The starting design was an 80-residue helical minibinder that lay with its second and third helices against an N-acetyltransferase domain-containing protein.

Target sequence: MNQLKDQIKHGTWAELKDDAMFIREQVFIGEQSIAPADEWDEQDPISLHFVIYQEGQAIATARLLNDNSVGRVAVLKAYRGQGLGQLIMQSIIEKAQQEKRTELHLSAQVHALEFYRALGFEQQGEVYLDCNIPHIDMNLTL

Starting binder sequence: SERLARYLEENKSARFRRHVARKRQRVRRRKARLEEAEARGEATAEPVENFERAARHLFDSIASFPDLRPFLPELMRELL

Structure prediction before any mutation:
């Protein structure tokens, strides 16, 4: 059994952008066919970013905004099924608690609904389309 | 439109209201970018595609809710 844990870093866009962009380009632009113009936005420079590394390779990312929104959660396809999405979300939750935030919220792709429910998020509202993908809003009280 | 904004405040989540607001702003920015390219005589294929895609995404989000569909004509007049 590997006793070394995956390394999680959090930081600014300036610190983590290359690694976060690498993952998001593959997952959102390549795999999910999001137009590049739609993926990159002005929230990235003002967000707290999270990246998981395995043996120096960036393999998962997410971002946390000042308004308590979580988004851009992505795990490279080859590394899925290992609990990395849960790991990065738990790191975000822990950081938010340390910062005394009162809640987190997100727009979940509907296929990920059960994943976020297992973390304690509750559904809020109804399904809607965002970039042609069904989404539903979810909230976690901290 | 003020009517849509008020309806969203009373009937939809704060997160969905922000989603709509961000999508509306994206449509406006891309329309302005397209108009700028036209005025300068530059290639417009990409600006047109970006503008039309942004508009479609917003309208599809609105149309996802039957109670919001009546606002579509007014929203289209505002943004297109």
């Amino acid at each position: 059994m590997n006793q070394l844990k995956d390394q999680i870093k959090h930081g600014t866009w300036a610190e983590l952008k290359d690694d976060a962009m690498f993952i998001r380009e593959q997952v959102f632009i390549g795999e999910q066919s999001i137009a590049p113009a739609d993926e990159w936005d002005e929230q990235d420079p003002i967000s707290l970013h999270f990246v998981i590394y395995q043996e120096g390779q960036a393999i998962a990312t997410a971002r946390l905004l000042n308004d308590n929104s979580v988004g851009r959660v992505a795990v490279l396809k080859a590394y899925r099924g290992q609990g990395l999405g849960q790991l990065i979300m738990q790191s975000i939750i822990e950081k938010a608690q340390q910062e005394k935030r009162t809640e987190l919220h997100l727009s979940a792709q509907v296929h990920a609904l059960e994943f976020y429910r297992a973390l304690g998020f509750e559904q809020q509202g109804e399904v809607y389309l965002d970039c042609n993908i069904p989404h539903i809003d979810m909230n976690l009280t901290l | 439109s003020e009517r849509l904004a008020r309806y969203l405040e009373e009937n939809k989540s704060a997160r969905f209201r922000r989603h709509v607001a961000r999508k509306r702003q994206r449509v406006r920015r891309r329309k302005a970018r397209l108009e700028e390219a036209e005025a300068r005589g530059e290639a417009t294929a990409e600006p047109v595609e970006n503008f039309e895609r942004a508009a479609r995404h917003l309208f599809d989000s609105i149309a996802s809710f039957p109670d919001l569909r009546p606002f579509l004509p007014e929203l289209m007049r505002e943004l297109l």

The binder's second helix presented a row of basic side chains to target Asp38, Asp67, Asp130 and Asp137. Its third helix and the following loop ran along the target from Glu126 to Cys131, and that helix also reached target Asp38. Each new design applied several swaps to the current lead, initially this starting design. All structures and binding outcomes described here were computed, and none was measured.

## Design 1

The binder swaps were Arg15 to Asn, Arg30 to Thr, Val48 to Ala and His57 to Phe. The arginines had formed salt bridges with target Asp137 and Asp38, respectively, His57 had rested on target Cys131, and Val48 had no consistent contact. The combination was predicted to weaken binding. It could not be placed reliably on the target, perhaps because two charge pairs were removed together.

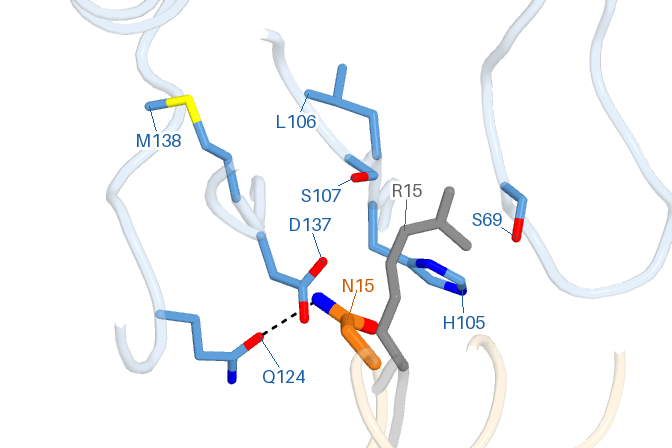
Binder Arg15 to Asn near target His105 and Asp137, with the old side chain gray, the new one orange and target residues blue. The close-ups each come from a single predicted structure, whose polar contacts are dashed; the discussion ignores those that don't recur across predictions.

## Design 2

Arg15 to Tyr replaced a partner of target Asp137, while Phe16 to Met, Ser64 to Met and Phe65 to Arg altered the binder residues surrounding target Tyr128. This design was far less likely to bind, by the model. No dependable pose emerged, so disturbed packing around that tyrosine was only a possible cause.

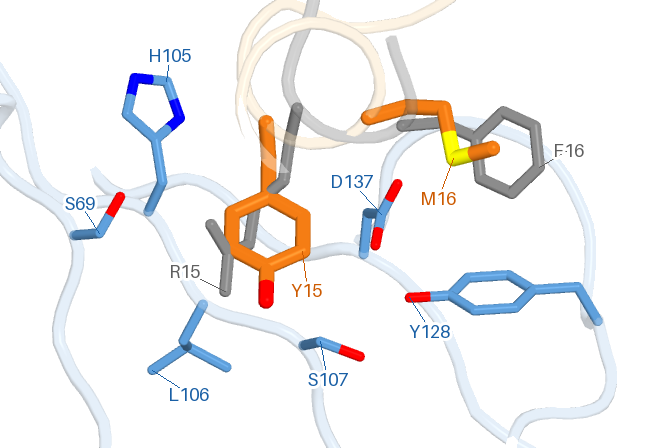
Binder Arg15 to Tyr and Phe16 to Met near target His105, Tyr128 and Asp137.

## Design 3

Phe16 to Tyr added a hydroxyl to a ring lying against target Tyr128, and Arg26 to Lys shortened a side chain paired with target Asp38. Predicted binding was essentially unchanged, and the current lead stayed. Tyr16 kept the ring contact, whereas Lys26 only grazed the aspartate and binder Ser64 left target Tyr128. The lost contacts may have been dispensable here.

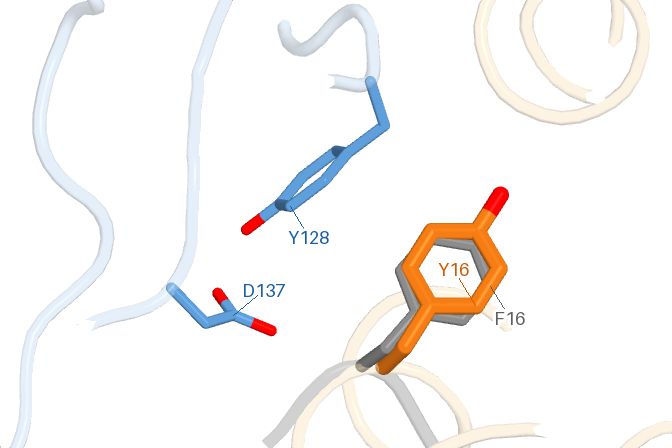
Binder Phe16 to Tyr beside target Tyr128 and Asp137.

## Design 4

His19 to Tyr and Phe65 to Leu changed two neighbours of target Tyr128, which had also touched target Asp130 and Glu126, respectively. The calculation strongly disfavored the pair. The bulkier Tyr19 might have crowded the interface, but the binder's position was too uncertain to tell.

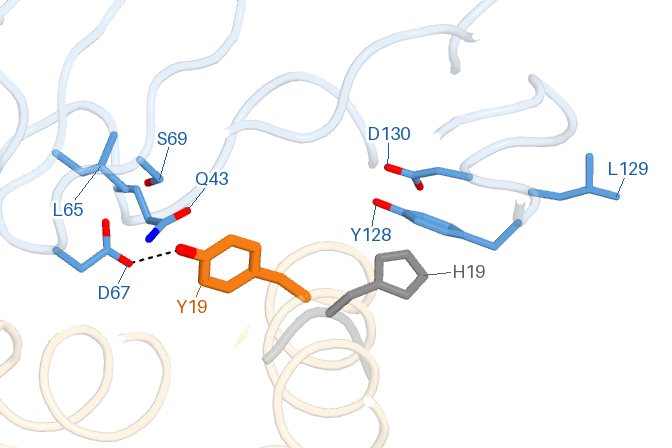
Binder His19 to Tyr near target Tyr128, Leu129 and Asp130.

## Design 5

This design combined Ser13 to Tyr, Phe16 to His, His19 to Gly and His57 to Gln. Ser13 had brushed target Asp137, Phe16 and His19 had flanked target Tyr128, and His57 had met target Cys131. The swaps were expected to hurt considerably, and gave no trustworthy pose. Glycine removes side-chain packing and tends to loosen helices, which may have contributed.

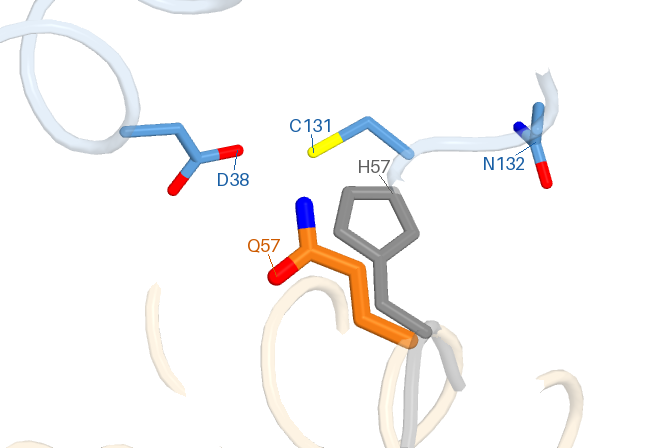
Binder His57 to Gln, laid onto the earlier pose, near target Asp38, Cys131 and Asn132.

## Design 6

Arg15 to Glu and Arg53 to Leu replaced partners of target Asp137 and Asp38, while Phe16 to Tyr and Phe65 to Met changed rings touching target Tyr128. The result was inferior by the score. Its contacts remained unresolved, although a glutamate facing an aspartate could plausibly have been repelled.

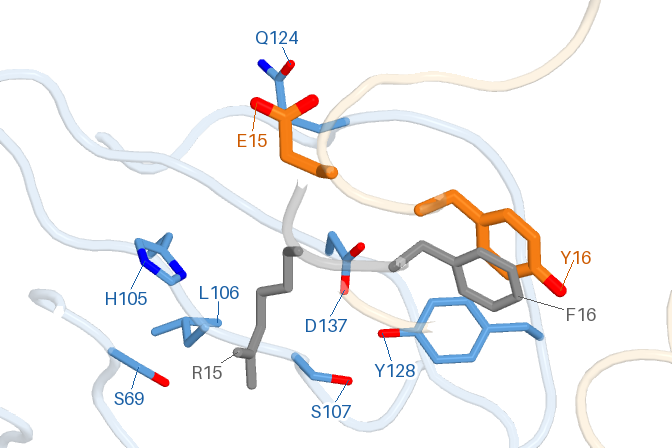
Binder Arg15 to Glu and Phe16 to Tyr near target His105, Tyr128 and Asp137.

## Design 7

The swaps were Phe16 to His, Arg30 to His, His57 to Tyr and Ser61 to Ile. In that order, the old residues had engaged the target's Tyr128, Asp38, Cys131 and Leu129 backbone. Binding was predicted to weaken. No clear pose was found, but a short, mostly neutral histidine was probably a poor substitute for Arg30 beside an acid.

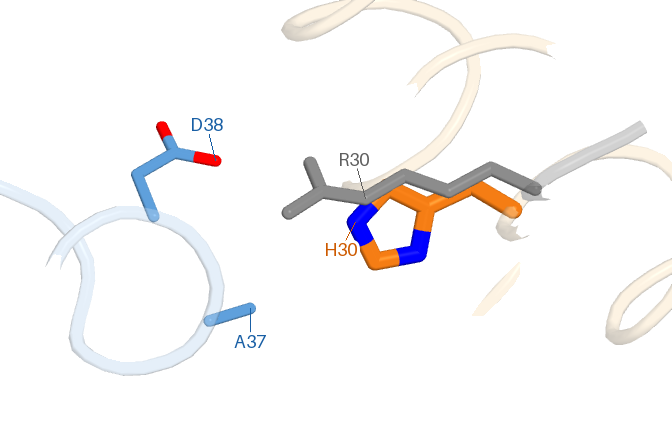
Binder Arg30 to His beside target Ala37 and Asp38.

## Design 8

Arg18 to Thr replaced a residue that paired with target Asp67 and hydrogen-bonded to target His105, and His57 to Trp enlarged the ring on target Cys131. By the model, this design was much less likely to bind. Without a reliable pose, lost charge and added bulk both remained possible explanations.

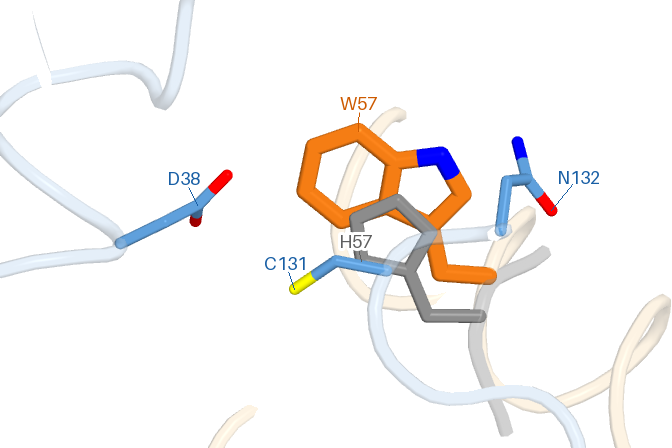
Binder His57 to Trp near target Asp38, Cys131 and Asn132.

## Design 9

Asp60 to Gln neutralized a third-helix residue that skimmed target Leu129, and Phe65 to Ile changed the loop residue lying on target Glu126 and Tyr128. The pair was predicted to strengthen binding, and this design became the current lead. Ile65 kept the tyrosine contact, Gln60 lightly touched target Leu129 and Asn132, and binder Lys12 gained a salt bridge to target Glu126, although binder Asp67 also approached that acid. Shedding a negative charge near an acidic surface may have helped.

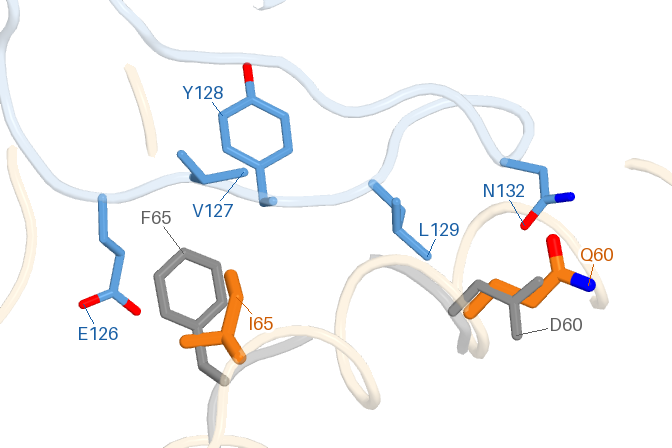
Binder Phe65 to Ile and Asp60 to Gln near target Glu126, Tyr128, Leu129 and Asn132.

## Design 10

Arg15 to His and Arg30 to Gln exchanged second-helix residues paired with target Asp137 and Asp38. The calculation disfavored this design relative to the current lead. His15 still lay against target His105 and Asp137 and hydrogen-bonded to target Ser69, but Gln30 scarcely reached target Ala37. Both salt bridges were gone, and the remaining contacts apparently did not compensate.

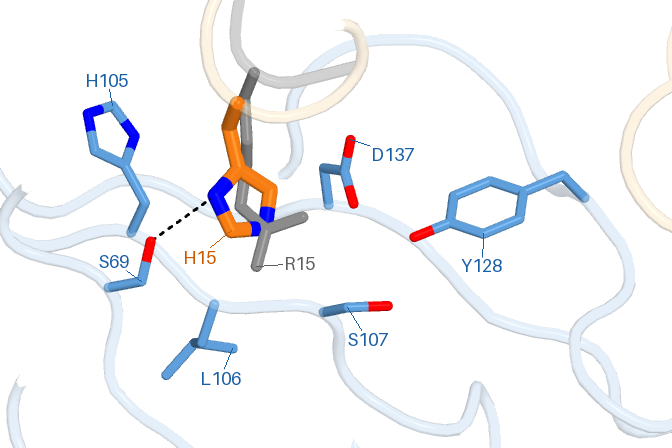
Binder Arg15 to His among target Ser69, His105, Leu106 and Asp137.

## Design 11

Arg15 to Asn shortened the residue spanning target His105, Leu106, Ser107 and Asp137, while His57 to Arg lengthened the one on target Cys131. Superior by the score, this design became the current lead. Asn15 hydrogen-bonded to the target's His105, Asp137 and Leu106 backbone, and Arg57 added a salt bridge to target Asp130. Binder His19 gained a hydrogen bond to target Asp137, though Arg26 lost its bridge to target Asp38. Since Asn15 had also appeared in Design 1, the accompanying swaps probably made the difference.

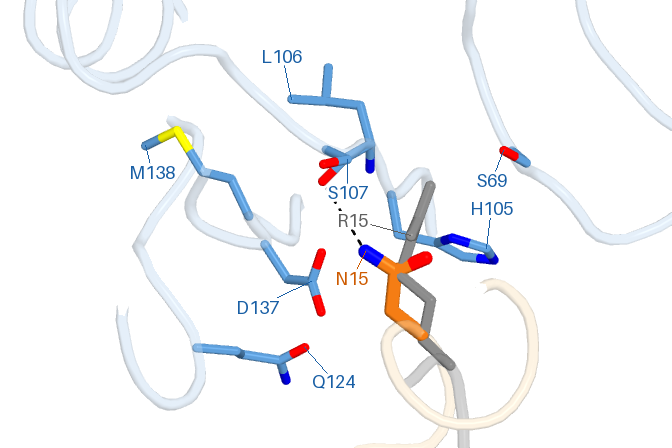
Binder Arg15 to Asn among target His105, Leu106 and Asp137.

## Design 12

Ser61 to Met replaced a residue hydrogen-bonded to the backbone of target Leu129, and Ile65 to Leu reshaped one against target Glu126 and Tyr128. Ala14 to Pro and Ala43 to Asp changed positions without lasting target contacts. Together they were expected to help, and all four entered the current lead. Met61 settled on target Tyr128, Leu65 retained both neighbours, and Pro14 and Asp43 stayed off the interface. Fuller nonpolar packing around the tyrosine was a plausible reason, though no swap was isolated.

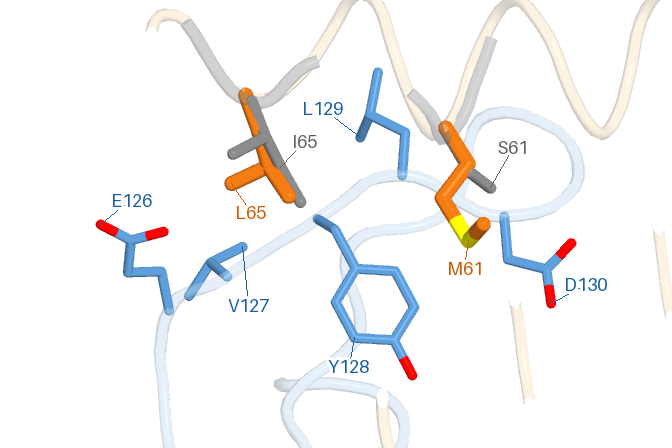
Binder Ile65 to Leu and Ser61 to Met near target Glu126, Tyr128 and Leu129.

## Design 13

Arg18 to Tyr and Arg53 to Lys altered salt-bridge partners of target Asp67 and Asp38. They were predicted to weaken binding sharply. Tyr18 merely leaned on its aspartate, binder Arg22 lost its bridge to the same residue, and Lys53 made no stable contact. Positive charge alone seemed insufficient to hold position 53 against the target.

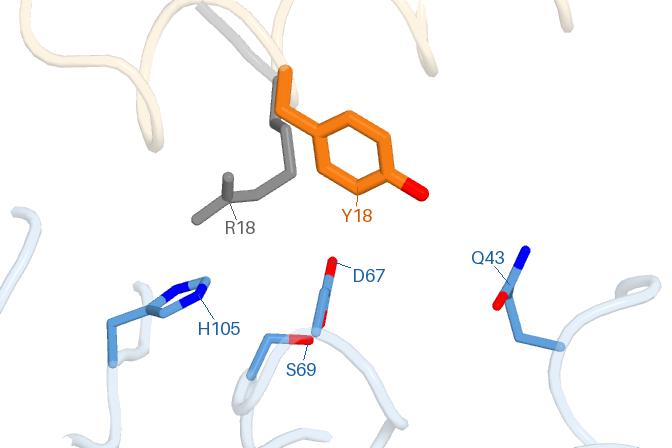
Binder Arg18 to Tyr near target Asp67 and His105.

## Design 14

Arg29 to Tyr and Arg53 to Tyr put rings where the binder had paired with target Glu42 and Asp38. This design was far inferior by the score. Tyr29 lost touch with the target, while Tyr53 rested on target Ala35 and hydrogen-bonded to target Asp38. A neutral hydrogen bond probably could not replace the lost charge pairs.

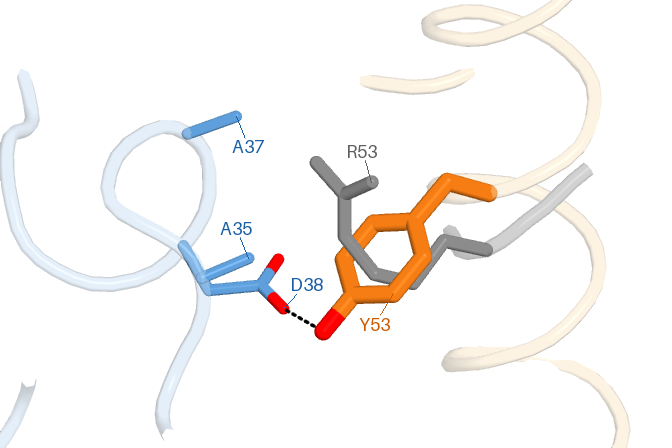
Binder Arg53 to Tyr beside target Ala35, Ala37 and Asp38.

## Design 15

Arg18 to Phe replaced a partner of target Asp67, and Leu65 to Phe restored the original ring against target Glu126 and Tyr128. The swaps were heavily disfavored by the calculation. Phe18 hardly reached the aspartate, and although Phe65 kept both neighbours, binder Lys12 lost its bridge to target Glu126. These losses apparently outweighed a new bridge from Arg57 to target Asp38.

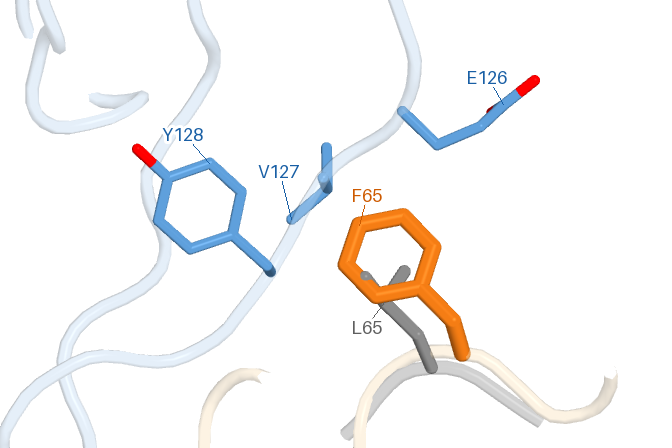
Binder Leu65 to Phe beside target Glu126, Val127 and Tyr128.

## Design 16

Lys23 to Pro changed a residue paired with target Asp130, and Ser64 to Ala changed one hydrogen-bonded to the backbone of target Leu129. The pair was expected to hurt greatly, and the binder could not be positioned with confidence. Besides the loss of polar groups, proline may have distorted the second helix.

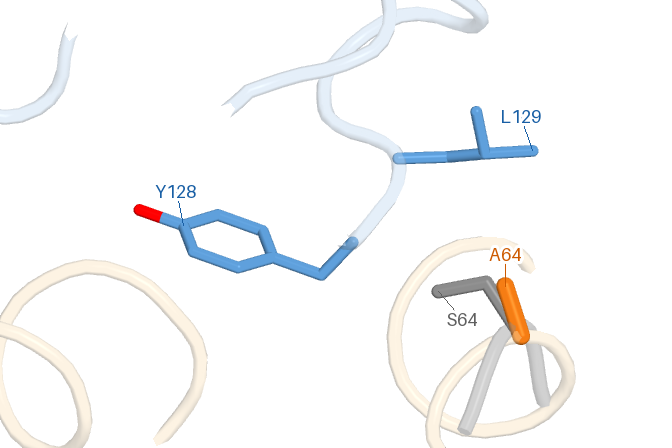
Binder Ser64 to Ala, laid onto the earlier pose, near target Tyr128 and Leu129.

## Design 17

Arg30 to His and Arg53 to Leu exchanged two arginines converging on target Asp38. The model rated this design far less likely to bind. His30 touched only target Ala37, and Leu53 made glancing contact with target Ala35 and Asp38. Losing both salt bridges was the likely cause.

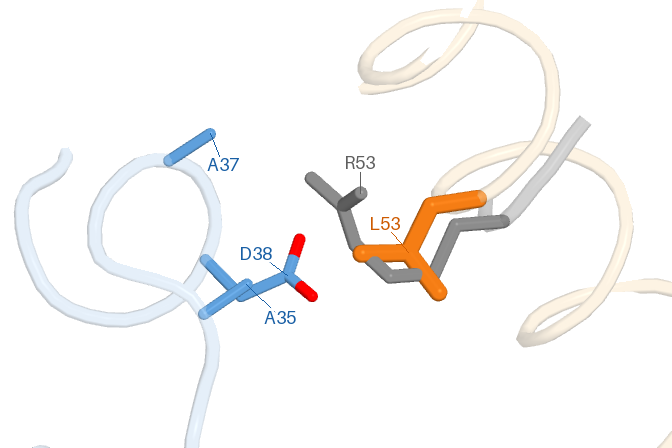
Binder Arg53 to Leu near target Ala35, Ala37 and Asp38.

## Design 18

Arg53 to His altered a contact with target Ala35 and Asp38, while Met61 to Trp enlarged a side chain on target Tyr128. Much weaker binding was predicted. No convincing pose was available to distinguish a missing salt bridge from crowding by tryptophan.

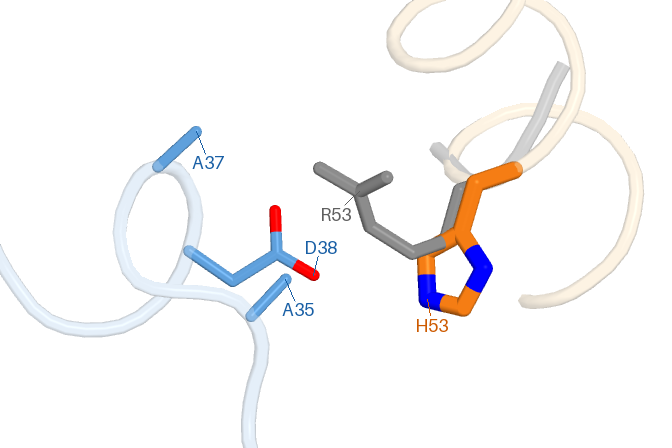
Binder Arg53 to His, laid onto the earlier pose, near target Ala35 and Asp38.

## Design 19

Ser13 to Val changed a loop residue against target Gln124, and Asn50 to Lys changed one just brushing target Ala37. The design was inferior by the score. Both new residues kept those contacts, yet binder Arg18, Arg30 and Arg57 lost their bridges to target Asp67, Asp38 and Asp130. Those losses may have mattered, but the local contacts did not explain them.

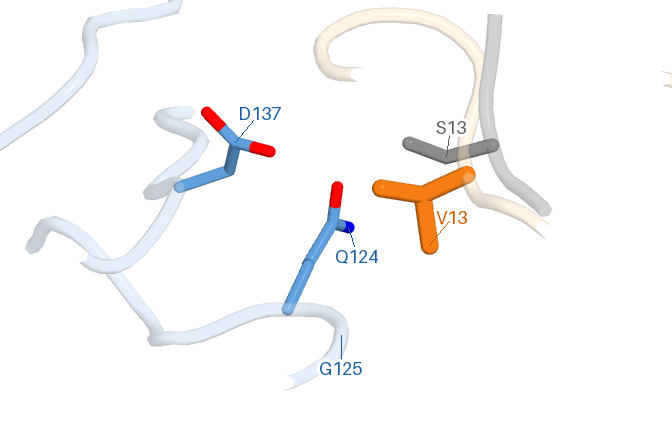
Binder Ser13 to Val near target Gln124, Gly125 and Asp137.

## What the predictions favored

Design 12 was the best overall and was predicted to bind far better than the start. It carried Ala14 to Pro, Arg15 to Asn, Ala43 to Asp, His57 to Arg, Asp60 to Gln, Ser61 to Met and Phe65 to Leu.

Final binder sequence: SERLARYLEENKSPNFRRHVARKRQRVRRRKARLEEAEARGEDTAEPVENFERAARRLFQMIASLPDLRPFLPELMRELL

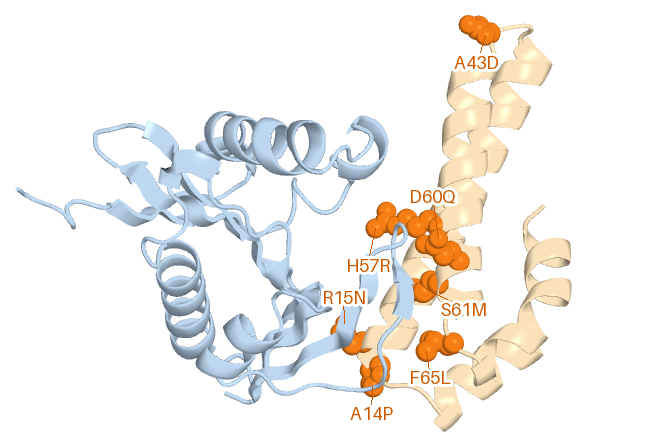
The final complex, with the target pale blue, the binder pale orange and side chains differing from the start as orange spheres.

The predictions favored basic side chains facing the target's acids: binder Arg18 and Arg22 at target Asp67, binder Arg26, Arg30 and Arg53 at target Asp38, and binder Lys23 and Arg57 at target Asp130. Binder Lys12 and Arg29 likewise met target Glu126 and Glu42. Around target Tyr128, the favored arrangement was nonpolar packing from binder Phe16, Met61 and Leu65. Polar residues completed the interface, with binder Asn15 against target His105, His19 bonded to target Tyr128 and Asp137, and Gln60 and Ser64 bonded to the target backbone.

Because swaps always came in groups, preferences at single positions remained inferences. Still, every design that replaced binder Arg18, Arg30 or Arg53 was disfavored, even with lysine at 53, whereas Arg15 and Arg26 could be exchanged in some combinations. The predictions therefore favored keeping those three arginines, and avoiding glycine or proline in the middle of the second helix and large aromatic rings at binder positions 57 and 61.